# Minibinder substitutions against a Chryseobacterium peptidylprolyl isomerase

Target sequence: MKKLFLVLSLFAVSFAMAQNVTKVEIQNPAMDVATPIAKDKIELYNQSFSKFVSALKASDKNAVSGLISEKVKNLVNEKMIQTLSGGISFDRKTEVYLSGYQKLIDNQTYPAIQYKYEDDKQNPPRDLITVIFENDGKILGVKPDYSK

Starting binder: MSEEELKELMEELAKEFVKGNFALKLILRRNGEEKEISKNVFNPFFVPDDDIGEAAELIKDLLRKEFGIEDEELIERIIEVFREAWERELEEQ

Backbone model:
Amino acid sequence: MKKLFLVLSLFAVSFAMAQNVTKVEIQNPAMDVATPIAKDKIELYNQSFSKFVSALKASDKNAVSGLISEKVKNLVNEKMIQTLSGGISFDRKTEVYLSGYQKLIDNQTYPAIQYKYEDDKQNPPRDLITVIFENDGKILGVKPDYSK
Amino acid sequence: MSEEELKELMEELAKEFVKGNFALKLILRRNGEEKEISKNVFNPFFVPDDDIGEAAELIKDLLRKEFGIEDEELIERIIEVFREAWERELEEQ
């Protein structure tokens, strides 16, 4: 099963009038940084991310899979590992840039951390890695910047 | 919506997909009324080469079912704008 999932939600369907769409609004909620993540939780999440990076660097599919939430574990495959590995610089140290909470398609919010490279002095940083966590530290999502 | 407006929408969608798409929602307005018809897109591990194809198929389905477009040549022209915008966003510095 591929990784992309859709929920089509229909509210009311009116009568048999022509259904001319005149405007579309795109909502892409940003990470909510106003609510802080507890310090001990940030340490847990940083450890999970560090282990994930190490597993990617080693191309260790079993270790990667063990760090991933059951909700999305079926998406772990060789292509995912190779692509994510190409988006992360294993020889550069990372640090927390922003932390907060991300709303997902199940209408629940999850801890989220954006990492920057320590040697990146730009503001905003050039290359970010965004990670979404379960409360127990399992990883729900990872998006590096694939910038050229 | 005109063909030109749909192409502009494709450029915006591509930008939002590449930026981050943990909970994309589309809200459609018809005949002056706002009705929420949601397409929720969840991509936890962004893999650009695979994701562009899946996103394109989802958008084609939207064009057919929600916009009522039966002209497949028009759909393909619109989708090509989306693909080009996606690739451009990935190359942006």
């Amino acid at each position: 099963m591929k990784k992309l999932f859709l929920v089509l939600s229909l509210f009311a369907v009116s009568f048999a009038m022509a259904q001319n769409v005149t405007k579309v609004e795109i909502q892409n909620p940003a990470m909510d940084v106003a609510t802080p993540i507890a310090k001990d939780k940030i340490e847990l999440y940083n450890q999970s991310f560090s282990k994930f990076v190490s597993a990617l660097k080693a191309s260790d599919k079993n270790a990667v899979s063990g760090l991933i939430s059951e909700k999305v574990k079926n998406l772990v495959n060789e292509k995912m590992i190779q692509t994510l590995s190409g988006g992360i610089s294993f020889d550069r140290k990372t640090e927390v840039y922003l932390s907060g909470y991300q709303k997902l398609i199940d209408n629940q919010t999850y801890p989220a951390i954006q990492y920057k490279y320590e040697d990146d002095k730009q503001n905003p940083p050039r290359d970010l890695i965004t990670v979404i966590f379960e409360n127990d530290g399992k990883i729900l999502g990872v998006k590096p910047d694939y910038s050229k | 919506m005109s063909e030109e407006e749909l192409k502009e929408l494709m450029e915006e969608l591509a930008k939002e997909f590449v930026k981050g798409n943990f909970a994309l929602k589309l809200i459609l307005r018809r005949n002056g009324e706002e009705k929420e018809i949601s397409k929720n897109v969840f991509n936890p591990f962004f893999v650009p080469d695979d994701d562009i194809g899946e996103a394109a198929e989802l958008i084609k389905d939207l064009l057919r079912k929600e916009f009522g477009i039966e002209d497949e040549e028009l759909i393909e022209r619109i989708i090509e704008v989306f693909r080009e915008a996606w690739e451009r966003e990935l190359e942006e510095q």

All structures, and every gain, loss or retention of binding, were computed rather than measured.

## The strands and helix 1

The first candidate combined the binder substitutions p.Arg29Phe, p.Glu36Met and p.Ser38Phe. Arg29, in strand 1, made backbone hydrogen bonds with target Thr22 and Lys23, while the other two, in strand 2, had little or no target contact. Predicted binding improved, and this became the baseline. Phe29 kept those bonds and packed against target Lys23, and binder Glu34 no longer sat near the like-charged target Glu25. Either change may have helped.

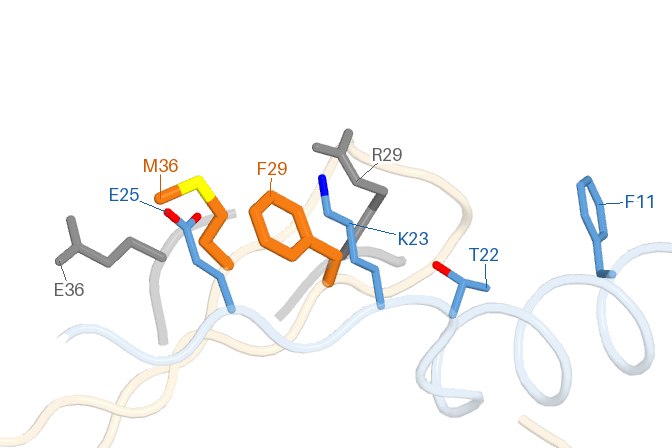
p.Arg29Phe and p.Glu36Met near target Thr22, Lys23 and Glu25, with old side chains gray, new ones orange and target residues blue. Each close-up shows one of several predicted models, with close polar atoms joined by dashes; some don't hold up in repeat predictions, and the text doesn't count them.

Next came p.Glu16Asp, p.Leu26Ser and p.Phe46Tyr. Glu16 in helix 1 hydrogen-bonded to target Asn28 and, like Leu26 in strand 1, touched target Ile26. The loop residue Phe46 lay against target Lys143 and Tyr146. Predicted affinity decreased sharply. No reliable pose emerged, leaving the cause unclear.

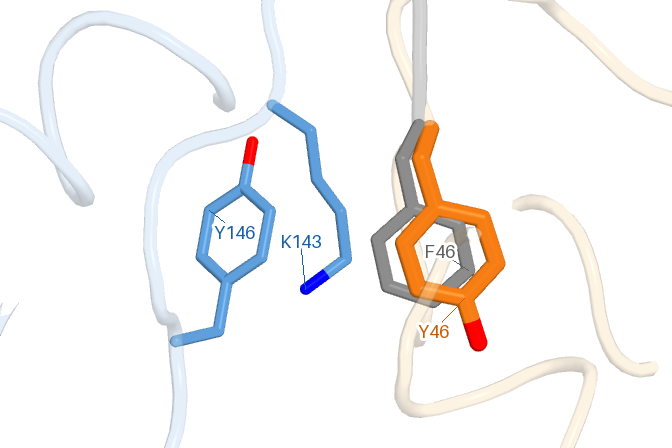
p.Phe46Tyr with target Lys143 and Tyr146.

p.Glu16Tyr replaced that same partner of target Asn28, while p.Leu90Phe altered a helix 3 residue that grazed target Ser147. The candidate was predicted to bind worse. Phe90 reached target Lys148, and Tyr16 packed on target Ile26 and Asn28 without hydrogen bonding, which the extra bulk perhaps could not make up for.

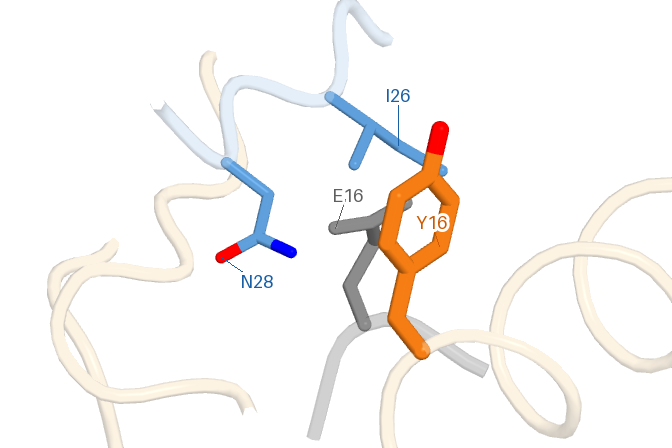
p.Glu16Tyr with target Ile26 and Asn28.

## The loops flanking the strands

The reversion p.Phe29Arg, beside target Lys23, was paired with p.Pro44Gly. Pro44 had rested on target Val72 and Leu75 and made a backbone hydrogen bond with target Val142. The pair was predicted to destabilize the complex greatly. The pose shifted, and although Arg29 kept the contacts of Phe29, Gly44 hardly met the target. Trading a rigid ring for glycine plausibly loosened the loop.

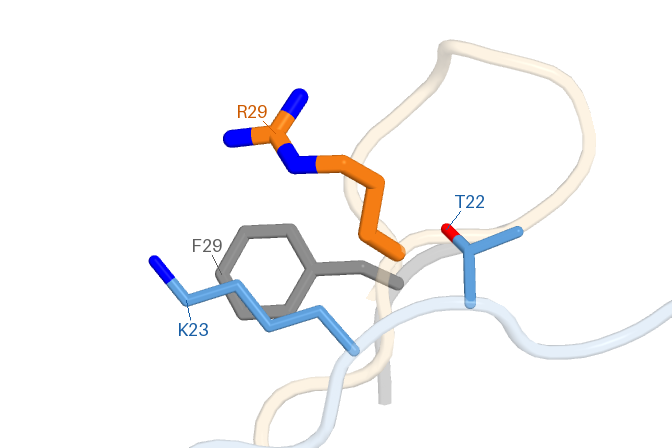
p.Phe29Arg near target Thr22 and Lys23, with the old binder overlaid on the new pose.

Another candidate carried p.Gly20Ala, p.Leu26Asn and p.Asp50Glu. The Gly20 backbone bonded to target Asn28, Leu26 touched target Ile26, and Asp50 in helix 2 formed a salt bridge with target Lys79. This was a much poorer predicted binder, with no dependable pose. As with serine earlier, a polar residue at 26 may have suited the hydrophobic contact badly.

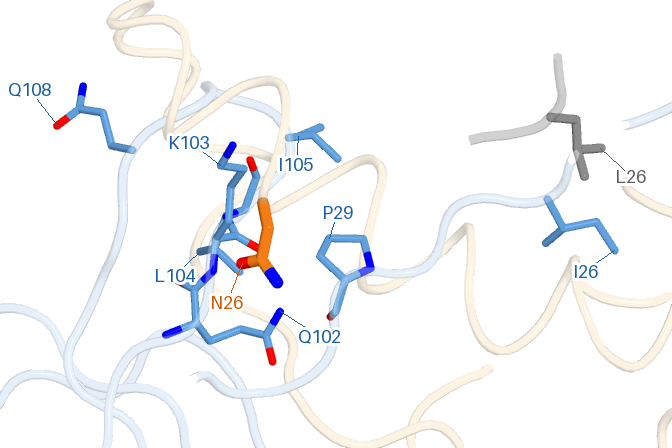
p.Leu26Asn overlaid on the earlier design's pose, near target Ile26, Pro29 and Leu104.

p.Phe22Met, p.Phe45Tyr and p.Val47Gln all fell in loops. Phe22 contacted target Gln102, Leu104 and Ile132; Phe45 occupied a patch including target Ile68, Val72, Leu75, Met80 and Leu84; and Val47 touched target Lys79 and Thr83. Predicted binding was reduced. Met22 slid toward target Thr130 and Lys143, and Gln47 made little contact. Tyr45 left much of the patch, possibly because its hydroxyl was unwelcome among nonpolar side chains.

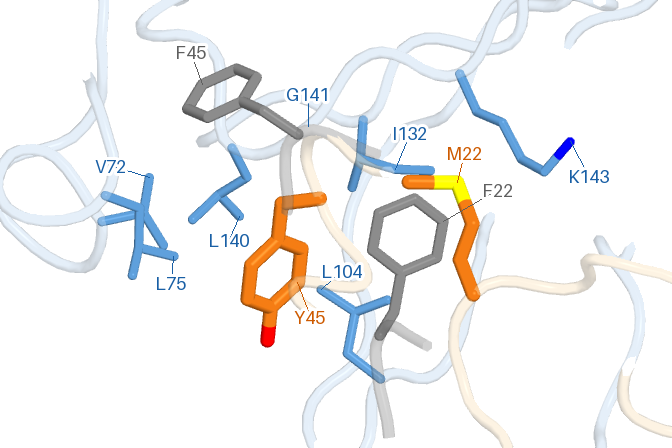
p.Phe45Tyr and p.Phe22Met with target Val72, Leu75, Leu104 and Ile132.

p.Phe22Tyr, at the same site by target Leu104, came with p.Glu12Ser and p.Ile27Val. Glu12 leaned on target Ile26, while Ile27 paired with the backbone of target Glu25 and touched target Gln27. Predicted binding was essentially unchanged, and the baseline stayed. Ser12 lost most of its contact, but Val27 and Tyr22 preserved theirs, with Tyr22 adding a backbone bond to target Ile105. Conservative replacements apparently fit here.

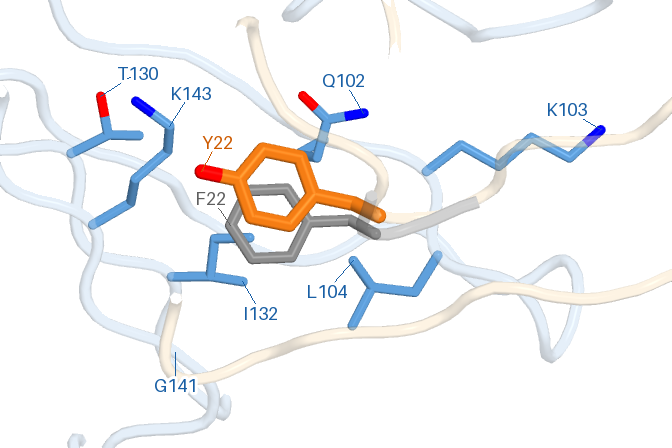
p.Phe22Tyr with target Gln102, Leu104 and Ile132.

## Strand 1 and the approach to helix 2

In p.Lys25Gln and p.Leu28Met, the original lysine paired with the backbone of target Gln27 and the leucine packed on target Val21. Predicted affinity decreased. Both interactions survived, but binder Met1 and Phe67 lost contacts with target Val21, hinting at disturbed packing nearby.

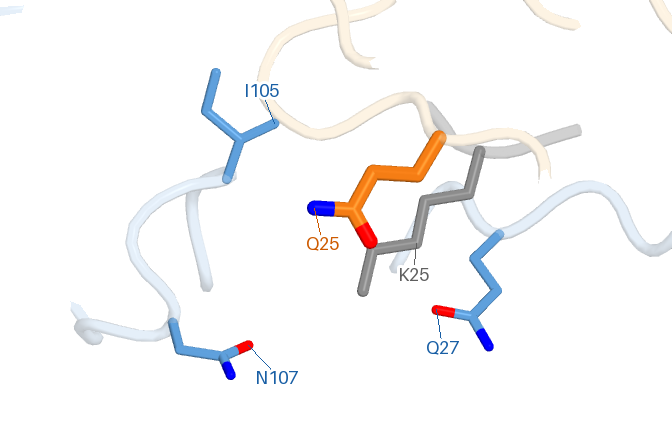
p.Lys25Gln with target Gln27, Ile105 and Asn107.

p.Leu24Pro and p.Leu28Tyr replaced leucines touching target Asn28 and Val21, respectively. The result was predicted to bind far worse. Neither new residue held a steady contact. Proline may have distorted the entry to the strand, or tyrosine may have been too large.

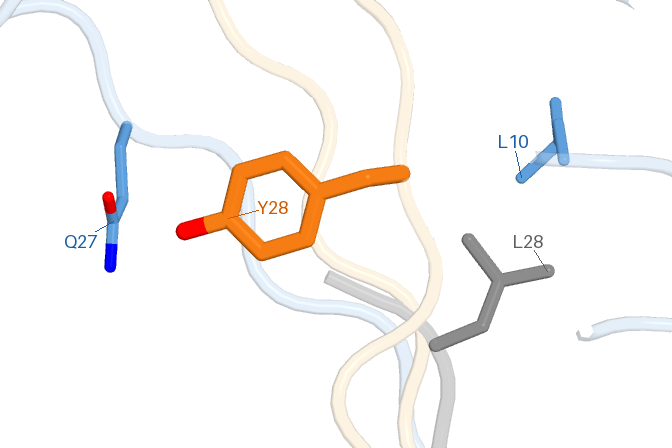
p.Leu28Tyr with target Leu10 and Gln27, the old binder overlaid on the new pose.

p.Val47Ser shrank the loop residue against target Lys79 and Thr83, and p.Glu92Leu changed a helix 3 residue that brushed target Arg126. Together they were predicted to stabilize the complex and were carried into a new baseline. Ser47 only grazed target Thr83, Leu92 had no steady contact, and binder Leu26 moved from target Ile26 to Val24. These contacts did not explain the gain.

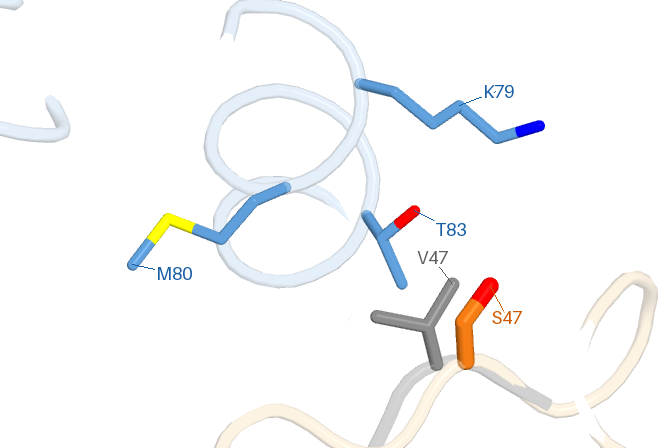
p.Val47Ser with target Lys79, Met80 and Thr83.

The following candidate combined p.Leu24Glu and p.Leu26Ile, whose leucines packed on target Asn28 and Val24. Predicted binding was greatly reduced. Both replacements made only glancing contact, and binder Gly20 lost its bond to target Asn28. The added charge could have been responsible, or position 26 may need leucine's shape as well as its hydrophobicity.

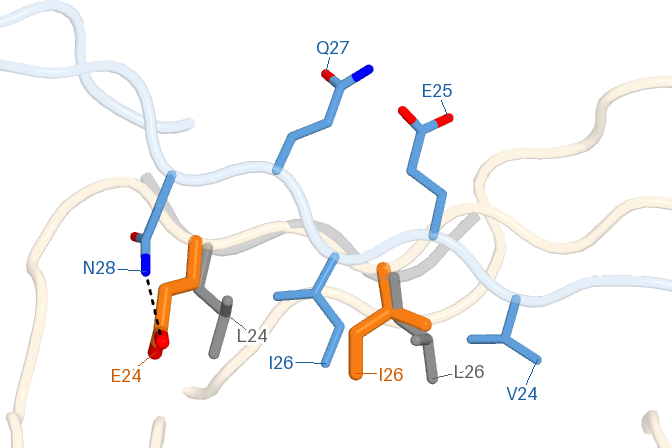
p.Leu24Glu and p.Leu26Ile along target Val24 to Asn28.

p.Leu9Arg altered a helix 1 residue covering target Val24 and Ile26, alongside p.Phe29Glu at target Lys23. Predicted affinity fell steeply. Glu29 retained the strand contacts, while Arg9 bonded to the backbone of target Val24 but left Ile26. Placing a charge on this hydrophobic surface was a likely cost.

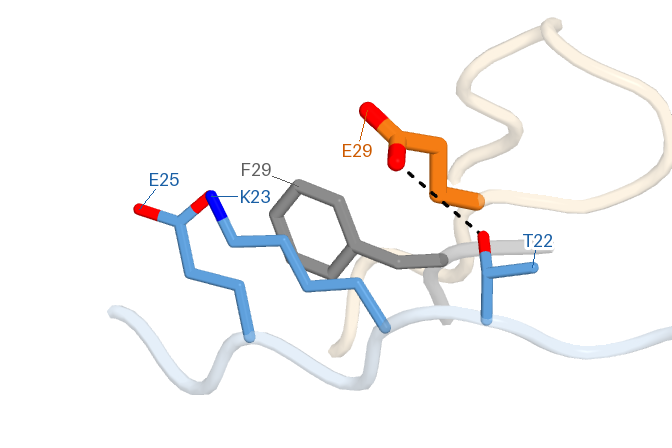
p.Phe29Glu with target Thr22, Lys23 and Glu25.

p.Lys39Phe and p.Asp50Trp replaced a strand 2 contact with target Ile105 and the salt bridge to target Lys79. The candidate was a far poorer predicted binder. Neither aromatic residue engaged the target steadily, suggesting that bulk was no substitute for the original interactions.

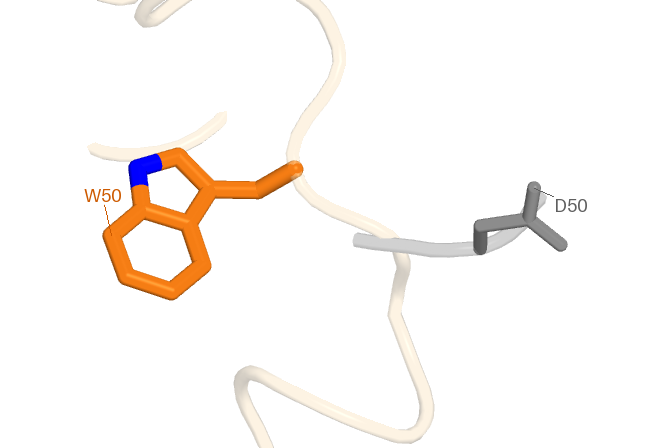
p.Asp50Trp, with the old binder overlaid on the new pose and no target residue close enough to draw.

## Aromatic loop contacts and their neighbors

p.Phe22Ile, p.Leu28Ala and p.Phe46Leu were tested together. Phe22 now spanned target Leu104, Ile132, Gly141 and Lys143; Leu28 touched target Val21; and Phe46 lay on target Lys143 and Tyr146. The complex was predicted to be strongly destabilized. Ile22 lost target Ile132 and Gly141, Ala28 scarcely reached the target, and Leu46 turned toward target Lys79 and Thr83. The smaller side chains probably filled their sites less well.

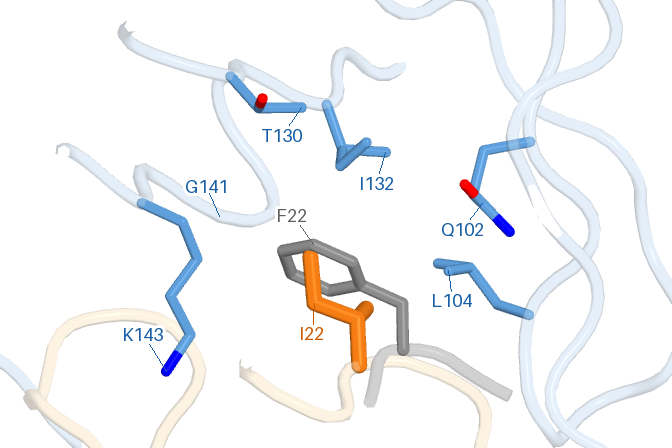
p.Phe22Ile with target Leu104, Ile132, Gly141 and Lys143.

p.Leu9Glu, p.Phe29Met and p.Phe46His revisited the contacts with target Val24 and Ile26, Lys23, and Lys143 and Tyr146, respectively. Predicted binding dropped considerably. Met29 kept its contacts, but Glu9 lost target Ile26, as arginine had, and His46 only skimmed target Thr83 and Tyr146. Greater polarity at 9 and 46 was a plausible cause.

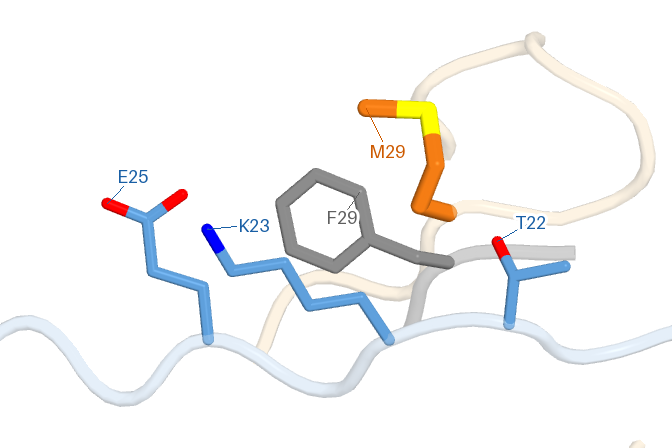
p.Phe29Met with target Thr22, Lys23 and Glu25.

p.Ala23Gly, p.Val41Ile and p.Leu90Val changed an alanine nestled against target Pro29 and Leu104, a loop valine without steady contact, and a leucine grazing target Tyr146. This candidate was predicted to bind worse. Gly23 lost the packing, while Ile41 and Val90 made no steady contact, so the missing methyl group may have mattered.

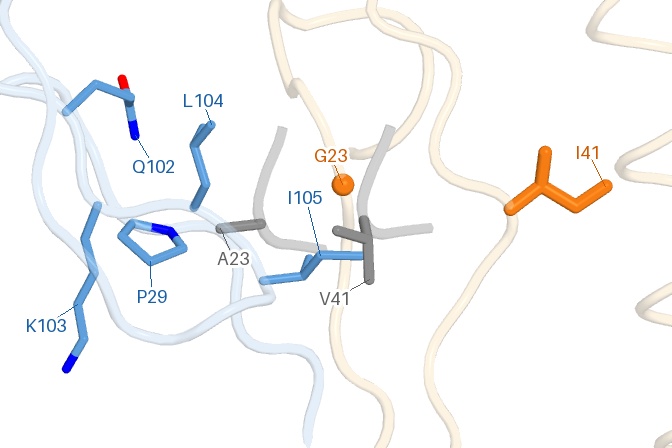
p.Ala23Gly and p.Val41Ile with target Pro29, Leu104 and Ile105.

## The interface as a whole

The best design carried p.Arg29Phe, p.Glu36Met, p.Ser38Phe, p.Val47Ser and p.Glu92Leu. It had a confidently modelled interface and was predicted to bind far better than the starting binder.

Final binder: MSEEELKELMEELAKEFVKGNFALKLILFRNGEEKMIFKNVFNPFFSPDDDIGEAAELIKDLLRKEFGIEDEELIERIIEVFREAWERELELQ

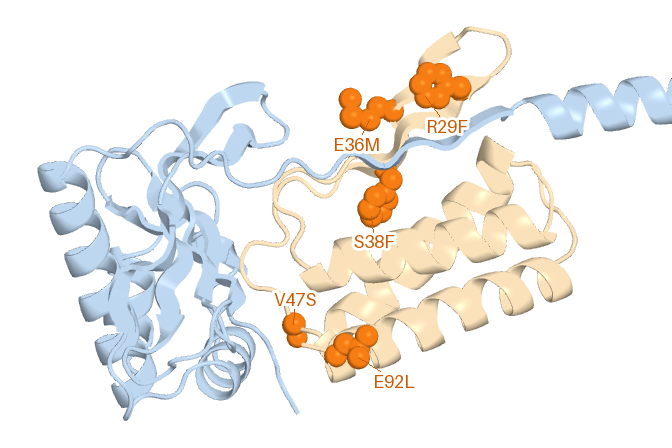
The final complex, with the target pale blue, the binder pale orange and side chains that differ from the start as orange spheres.

No substitution was tested alone, so individual preferences remained inferences. The predictions favored a binder strand, residues 25 to 29, paired with the backbone of target Thr22 to Gln27. Beside it, they favored leucines at binder positions 9, 26 and 28 over target Val21, Val24 and Ile26, with binder Glu16 and Leu24 meeting target Asn28.

In the binder's loops, they favored an aromatic ring at 22 and alanine at 23 against target Leu104, Pro44 and Phe45 on the hydrophobic patch around target Val72 and Leu75, and Phe46 against target Lys143 and Tyr146. Binder Asp50 supplied the charge partner for target Lys79, while a small polar residue was acceptable at 47.

The predictions disfavored candidates that put charged or polar groups on the binder's main hydrophobic contacts, resized its Leu28, introduced glycine at 23 or 44, or gave up the polar interactions of its Glu16 or Asp50.